Designing a minibinder for a DUF596 protein

The target is a DUF596 domain-containing protein from an unclassified Stenotrophomonas.

Target sequence: MDRVAASMRSGHLPIHMTLGPLTNDQLSLFIGEVSMCGIDAVWYKTYDFHPVLGFQKRVEMFLQVISAILERGLAKLQSADQILTAPVEEQVSQFREAWPSADDWDEDFFWVSKSGIGWTPSGLVWIAADGSEFWT

Starting binder: MRKPTPNELIYNYRRIYAYASNPELYTKEKLKRLLSAMEFYIKEMEKEKMDPKLISSFKKQYEELKKKV

The two are predicted to dock like this:
Amino acid sequence: MDRVAASMRSGHLPIHMTLGPLTNDQLSLFIGEVSMCGIDAVWYKTYDFHPVLGFQKRVEMFLQVISAILERGLAKLQSADQILTAPVEEQVSQFREAWPSADDWDEDFFWVSKSGIGWTPSGLVWIAADGSEFWT
Amino acid sequence: MRKPTPNELIYNYRRIYAYASNPELYTKEKLKRLLSAMEFYIKEMEKEKMDPKLISSFKKQYEELKKKV
């Protein structure tokens, strides 16, 4: 069976349709699959959407999803039990600034670089429909 | 890569500690990388002269997990 046809019948996104930034529909599907998960799940899910992608473009896909999660009010970011209140763009830029270099990045281990350096600035707190918080 | 803030040092340490506390989920190599990251955060907290009681509790956790590797 053609992989594109199987993907549409099963609800999976075809790989070749993700040539640029994720569409709003793709973001909604992506977010649905990582809802209530830790922030590292967002990184690993990018491989399901785009198995072959350059490091910097994959970081930008990750940040697009994080930005959408925050902008849609689905979660907040926290660091050391403190909810971040800066503008979304500033919170997203902290990941970009903190991210290890491509040469030091281990794409199979989100938390710790190849050289043994932890880098992550913040994590997700999901907001349920009743306003309750799920701290990951 | 910018310098972590004090809150980021605490967050990263606690996150990594939670993962390292389930050592059967990881290879020995990945466990050692998690422990290396915990030690890095503790050293950075010392450089930032963060609360010594907090640093001491983190060191105790680190040493206890290190015995399991």

All structures and binding outcomes here are computer predictions, not measurements.

1. Q: What is mutating the binder's arginine 2 to isoleucine, glutamate 8 to serine, isoleucine 16 to methionine and arginine 33 to methionine likely to do to binding? A: Likely diminish it, so the starting design remains the current lead. Binder Arg2 and Arg33 form salt bridges with target Glu97 and Asp106, respectively, which uncharged replacements cannot do. That is a plausible cost, though the variant has no reliably modelled complex.

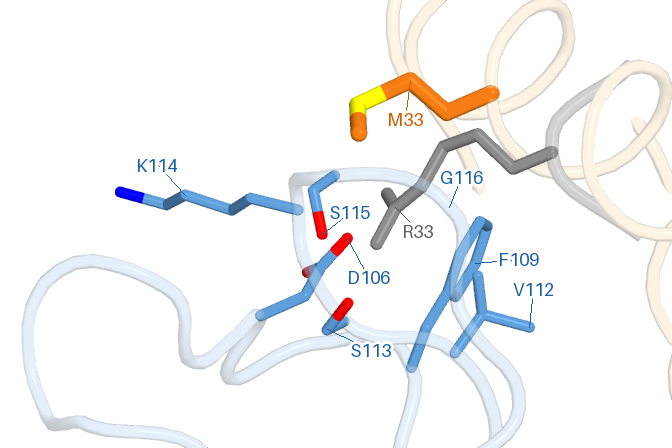
Arginine 33 to methionine near target Asp106 and Phe109, with the old side chain gray, the new one orange and target residues blue. These views use one predicted model apiece and draw its polar contacts as dashes; the text follows the consensus of the predictions, so the two can differ.

2. Q: True or false: changing isoleucine 10 to phenylalanine, alanine 37 to proline and tyrosine 41 to lysine loosens predicted binding. A: True, it loosens. The new contacts are uncertain, but binder Ala37 sits in helix 2 against target Val112, and proline, lacking a backbone amide hydrogen, may distort that helix.

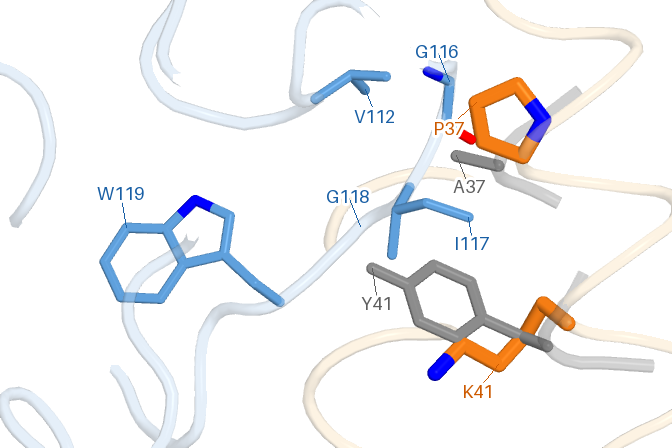
Tyrosine 41 to lysine and alanine 37 to proline, overlaid on the earlier pose near target Val112 and Gly118.

3. Q: Does mutating glutamate 8 to leucine and alanine 37 to serine reduce binding? A: Yes, it is predicted to. In the current lead, Glu8 rests on target Pro121 and Ala37 on target Val112. Polar serine may suit that valine poorly, but the variant cannot be placed well enough to tell.

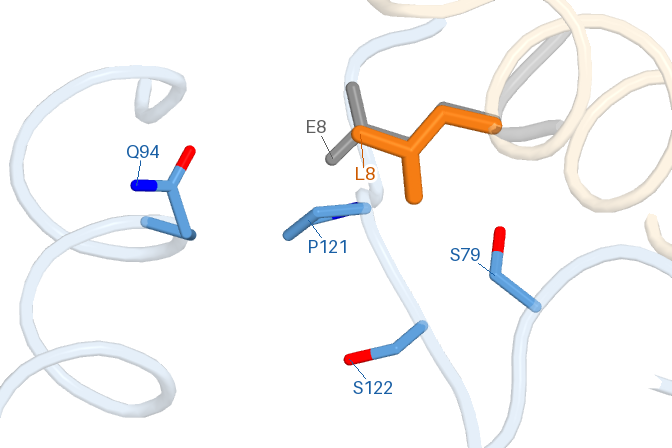
Glutamate 8 to leucine, overlaid on the earlier pose near target Ser79 and Pro121.

4. Q: Can you tell me how binding shifts, if at all, with glutamate 8 to aspartate and lysine 30 to histidine? A: The prediction shifts downward. Binder Glu8 reaches target Pro121, and binder Lys30 lies against target Phe109. The shorter replacements may fall short, although their positions are unresolved.

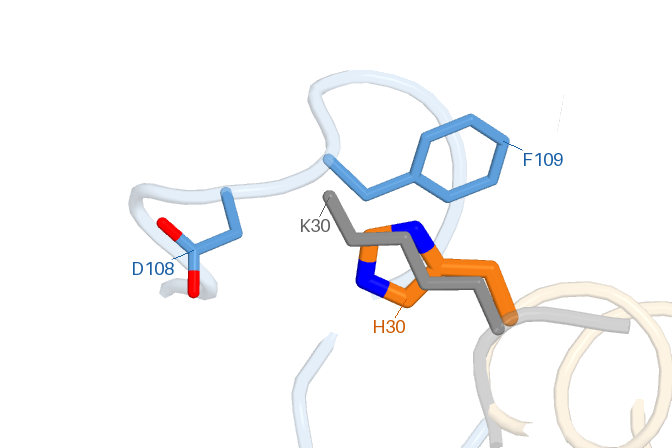
Lysine 30 to histidine beside target Asp108 and Phe109.

5. Q: What are methionine 1 to glutamate and lysine 30 to tyrosine likely to do to binding? A: Likely weaken it. Binder Met1 nestles against target Ala98, Pro100 and Ile117, a nonpolar patch that presumably disfavors a charge. No dependable structure is available to confirm this.

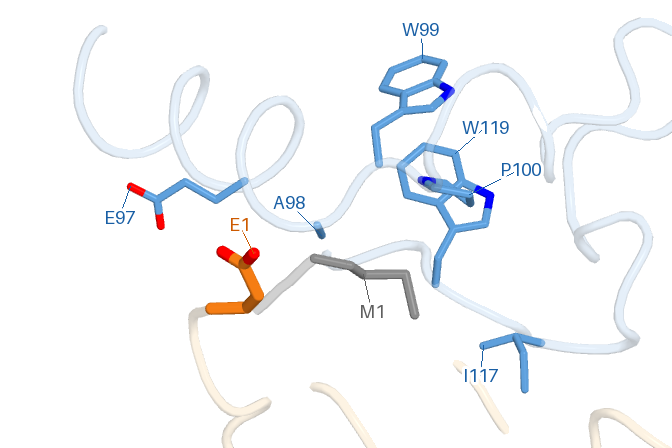
Methionine 1 to glutamate, overlaid on the earlier pose near target Ala98, Pro100 and Ile117.

6. Q: True or false: a variant with arginine 2 to lysine, glutamate 8 to histidine, asparagine 12 to glutamate and leucine 34 to aspartate binds less tightly than the current lead. A: True, as computed. Its placement is unclear, but one suspect is binder position 34, where a carboxylate replaces a leucine that touches target Phe109.

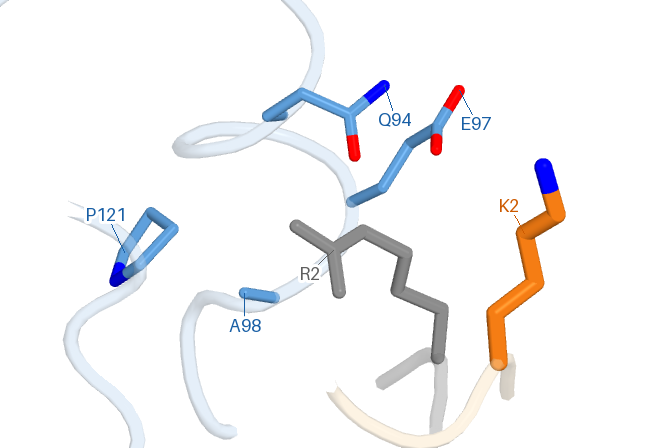
Arginine 2 to lysine, overlaid on the earlier pose near target Gln94 and Glu97.

7. Q: Do glutamate 8 to isoleucine, isoleucine 10 to methionine, tyrosine 11 to phenylalanine and isoleucine 16 to methionine reduce binding? A: Yes, predicted binding falls. Binder Tyr11 lies along target residues 120 to 123 and hydrogen-bonds to the backbone of Gly123. Removing its hydroxyl may matter, but four mutations and an uncertain structure leave the cause open.

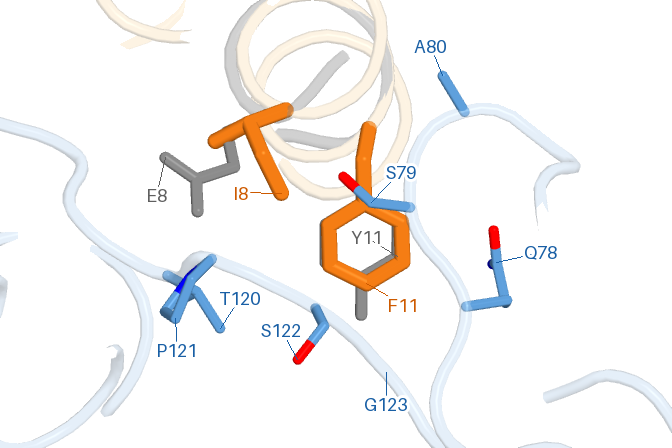
Tyrosine 11 to phenylalanine and glutamate 8 to isoleucine, overlaid on the earlier pose near target Pro121 and Gly123.

8. Q: How does binding shift, if at all, with methionine 1 to isoleucine, isoleucine 10 to glutamine, tyrosine 26 to phenylalanine and arginine 33 to methionine? A: Downward, in a prediction that settles on no clear arrangement. Besides its salt bridge, binder Arg33 donates hydrogen bonds to the target backbone at Val112 and Ser113. Methionine offers neither interaction, which may contribute.

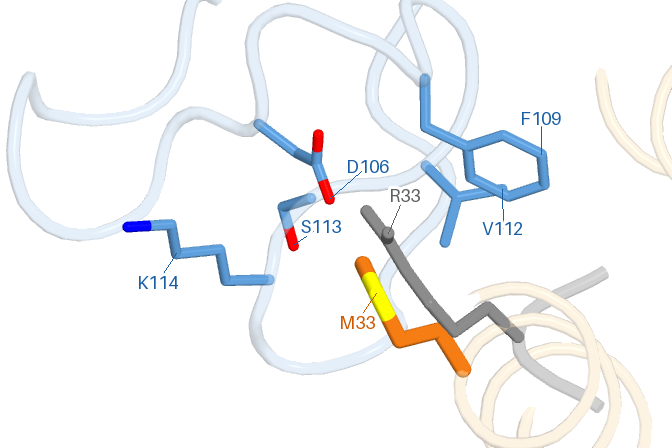
Arginine 33 to methionine near target Asp106, Val112 and Ser113.

9. Q: What is the likely effect on binding of methionine 1 to isoleucine, tyrosine 11 to phenylalanine, arginine 14 to tyrosine and tyrosine 19 to histidine? A: Likely a decline. Binder Arg14 pairs with target Asp81, and tyrosine lacks the necessary charge. With the variant's contacts unknown, that is only one candidate explanation.

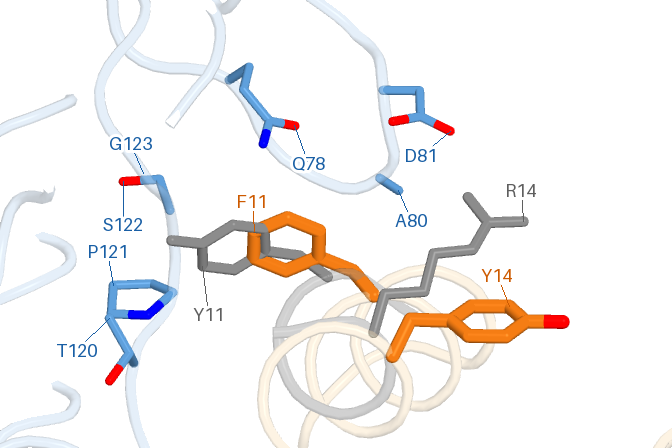
Tyrosine 11 to phenylalanine and arginine 14 to tyrosine near target Asp81 and Gly123.

10. Q: True or false: isoleucine 10 to valine with arginine 15 to tryptophan weakens binding. A: True, weaker binding is expected. Binder Ile10 touches target Ala80, and binder Arg15 leans on target Trp111. Valine may cover too little or tryptophan may crowd its neighbors; the modelled complex is too doubtful to say.

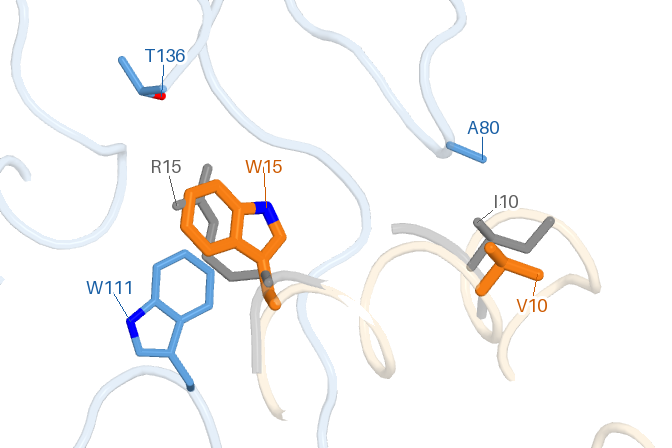
Arginine 15 to tryptophan and isoleucine 10 to valine near target Ala80, Trp111 and Thr136.

11. Q: Do asparagine 12 to glutamine, arginine 15 to glutamine, tyrosine 19 to glutamate and lysine 68 to glutamate reduce binding? A: No, predicted binding rises greatly, and this variant becomes the current lead. Binder Gln12 keeps asparagine's hydrogen bond to the backbone of target Thr120, adds one to its side chain and reaches target Gly118, so the extra length plausibly helps. Binder Gln15 and Glu19 still touch target Trp111, although the former loses a bond to target Thr136 and the latter brings like charge near target Asp40. Binder Glu68 makes no lasting contact, while binder Lys30 gains a bond to the backbone of target Asp108. No single mutation can take the credit.

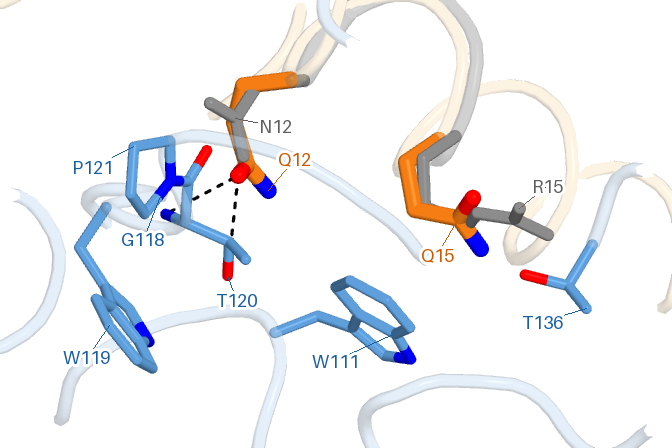
Asparagine 12 to glutamine and arginine 15 to glutamine near target Trp111, Gly118 and Thr120.

12. Q: Could you say how binding shifts, if at all, with tyrosine 11 to phenylalanine and glutamate 19 to tyrosine? A: The prediction shifts sharply downward. Binder Phe11 keeps the ring contacts but loses tyrosine's hydrogen bond, which in the current lead goes to the backbone of target Ser122. Binder Gln12 also trades its bond to the side chain of target Thr120 for one to the backbone of target Trp119. The restored binder Tyr19 bonds to target Asp40 and Trp111, which looks favorable, so suspicion falls on the missing hydroxyl at position 11, without proof.

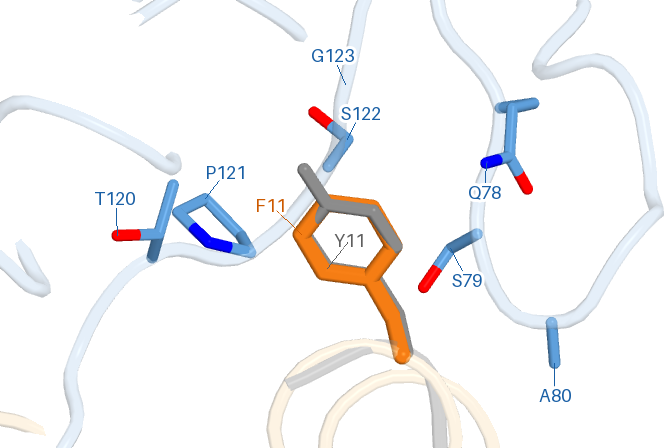
Tyrosine 11 to phenylalanine near target Gln78, Ser122 and Gly123.

13. Q: What are asparagine 7 to arginine, glutamate 8 to lysine, tyrosine 11 to leucine and arginine 33 to glutamate likely to do to binding? A: Likely diminish it severely. No trustworthy complex emerges, but glutamate at binder position 33 would be expected to repel target Asp106, and leucine lacks both the ring and the hydroxyl of binder Tyr11.

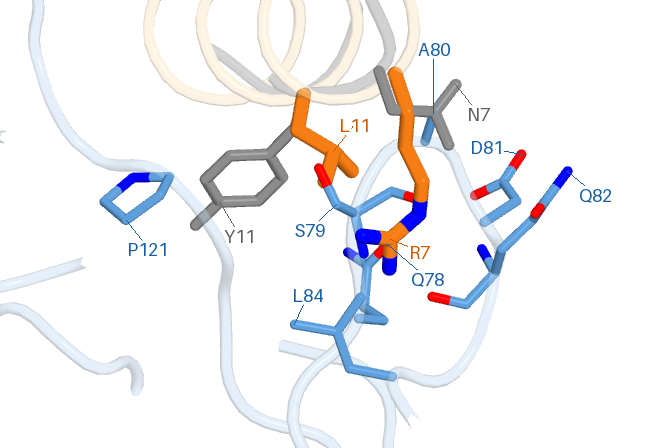
Tyrosine 11 to leucine and asparagine 7 to arginine, overlaid on the earlier pose near target Ser79, Ala80 and Pro121.

14. Q: True or false: glutamate 8 to alanine, glutamine 12 to asparagine, arginine 33 to lysine and tyrosine 41 to phenylalanine loosen binding. A: True, by a wide predicted margin. The geometry is uncertain, but lysine, though positive, may not reproduce the bonds from binder Arg33 to the target backbone. Shortening binder Gln12 may also cost its extra hold on target Thr120.

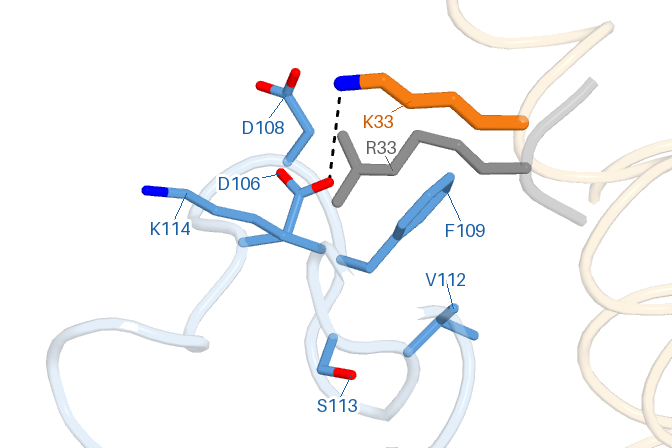
Arginine 33 to lysine near target Asp106, Val112 and Ser113.

15. Q: Do alanine 18 to lysine, methionine 45 to alanine and leucine 65 to alanine reduce binding? A: No, computed binding increases, making this the current lead. None of the old side chains steadily touches the target, and of the new ones only Lys18 grazes it, at Thr136. Elsewhere, binder Ile16 gains contact with target Val112, while binder Tyr11 loses its bond to target Ser122, so that bond seems dispensable here. The contacts do not clearly explain the gain.

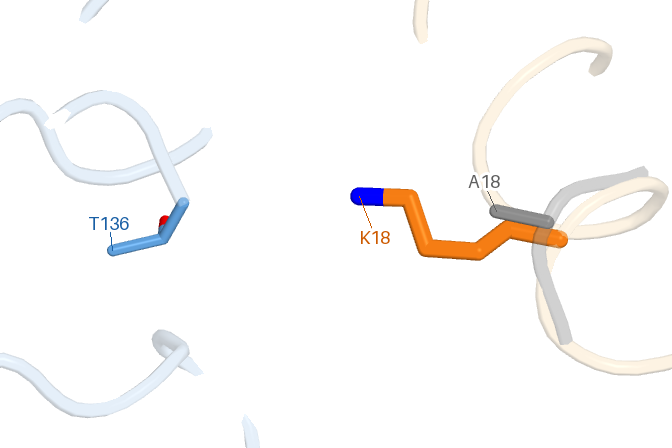
Alanine 18 to lysine beside target Thr136.

16. Q: Which way does binding shift, if at all, with asparagine 7 to leucine and arginine 33 to tyrosine? A: Steeply downward, by prediction. Binder Asn7 hydrogen-bonds to target Gln82, which leucine's side chain cannot do, and tyrosine cannot form a salt bridge with target Asp106. Both losses could matter, though where this variant sits is unclear.

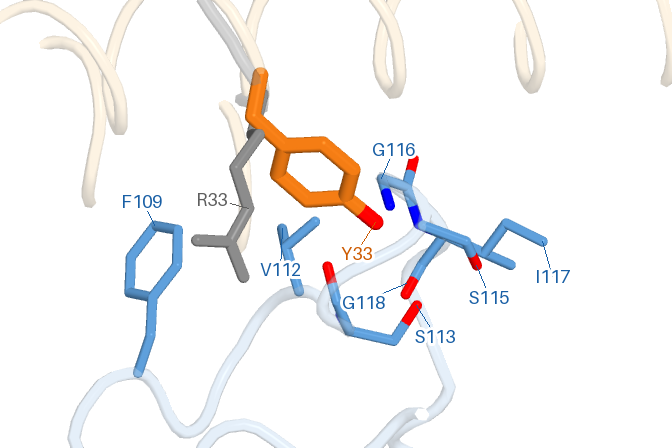
Arginine 33 to tyrosine, overlaid on the earlier pose near target Phe109, Val112 and Ser113.

17. Q: What are arginine 2 to phenylalanine, glutamine 12 to methionine, lysine 18 to glutamine and alanine 37 to glutamine likely to do to binding? A: Likely weaken it greatly. Binder Phe2 settles on target Ala98 and Trp119, giving up arginine's bonds to target Gln94 and Glu97. Binder Met12 still touches target Trp119 and Thr120 but no longer bonds to their backbone. Binder position 37 moves from target Val112 to Ile117 and Gly118, and binder Gln18 has no steady partner. New packing apparently fails to repay the lost polar bonds.

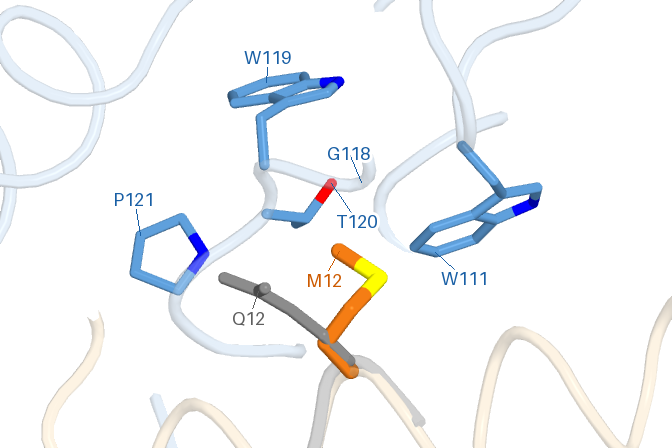
Glutamine 12 to methionine near target Gly118, Trp119 and Thr120.

18. Q: True or false: asparagine 7 to aspartate, glutamate 8 to serine and arginine 33 to methionine give looser binding than the current lead. A: True, much looser as modelled. Binder Met33 touches target Phe109 and Val112 but forfeits arginine's salt bridge and backbone bonds, while binder Asp7 and Ser8 lose bonds to target Gln82 and Ser79, respectively. Again, contact alone seems a poor substitute for polar pairing.

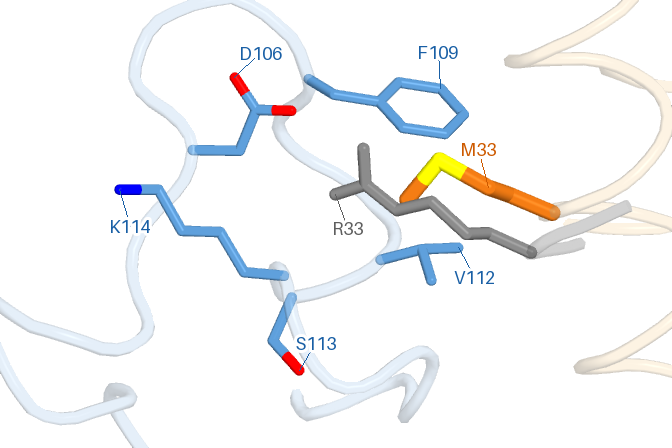
Arginine 33 to methionine near target Asp106, Phe109 and Val112.

19. Q: Do lysine 32 to glutamate and tyrosine 41 to valine reduce binding? A: No, they are predicted to increase it, and the variant becomes the current lead. Neither new residue holds onto the target, and the bond from binder Tyr41 to the backbone of target Gly118 disappears. Meanwhile, binder Arg2 regains a backbone bond with target Glu97 and settles against target Gln94 and Ala98, as binder Met1 leaves target Ala98 and Ile117. The benefit may be indirect, since the mutated sites do not explain it.

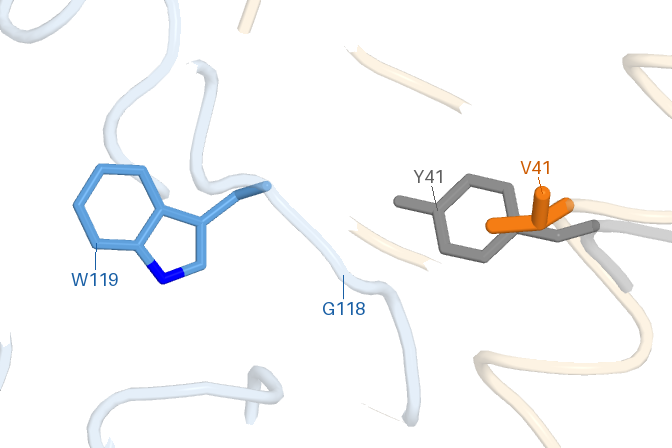
Tyrosine 41 to valine near target Gly118 and Trp119.

The best design overall is variant 19, which also carries the mutations of variants 11 and 15 and is predicted to bind far better than the start.

Final sequence: MRKPTPNELIYQYRQIYKEASNPELYTKEKLERLLSAMEFVIKEAEKEKMDPKLISSFKKQYEEAKKEV

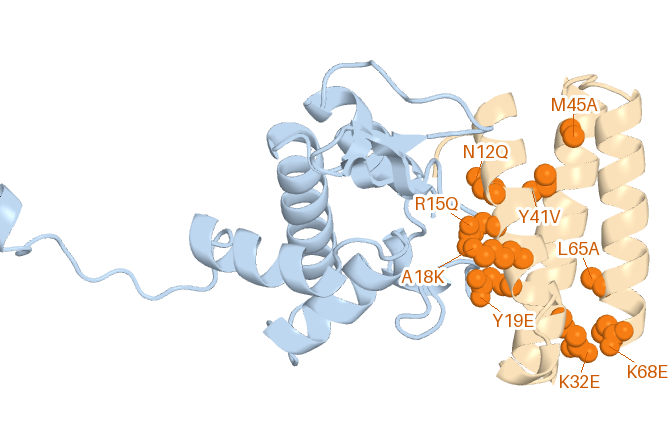
The whole final complex, with the target pale blue, the binder pale orange and side chains that differ from the start as orange spheres.

So what does this target want? The predictions favor arginines at binder positions 2, 14 and 33, facing target Glu97, Asp81 and Asp106. Along binder helix 1, they favor Asn7 by target Gln82, Glu8 and Tyr11 against target Pro121, and Gln12 bonding to the backbone of target Thr120. Packing completes the interface: binder Tyr26, Lys30 and Leu34 surround target Phe109, binder Gln15 and Glu19 meet target Trp111, and nonpolar binder Ile16, Ala37 and Phe40 cover target Val112 and Ile117. Binder position 41 needs no aromatic ring.

Because mutations always come in groups here, each preference is an inference. With that caution, the predictions disfavor replacing binder Arg33, even with lysine, or binder Tyr11, even with phenylalanine. They also disfavor acids on the nonpolar contacts at binder positions 1 and 34, proline within helix 2, and trading the polar bonds at binder positions 2, 7, 12 and 33 for hydrophobic packing.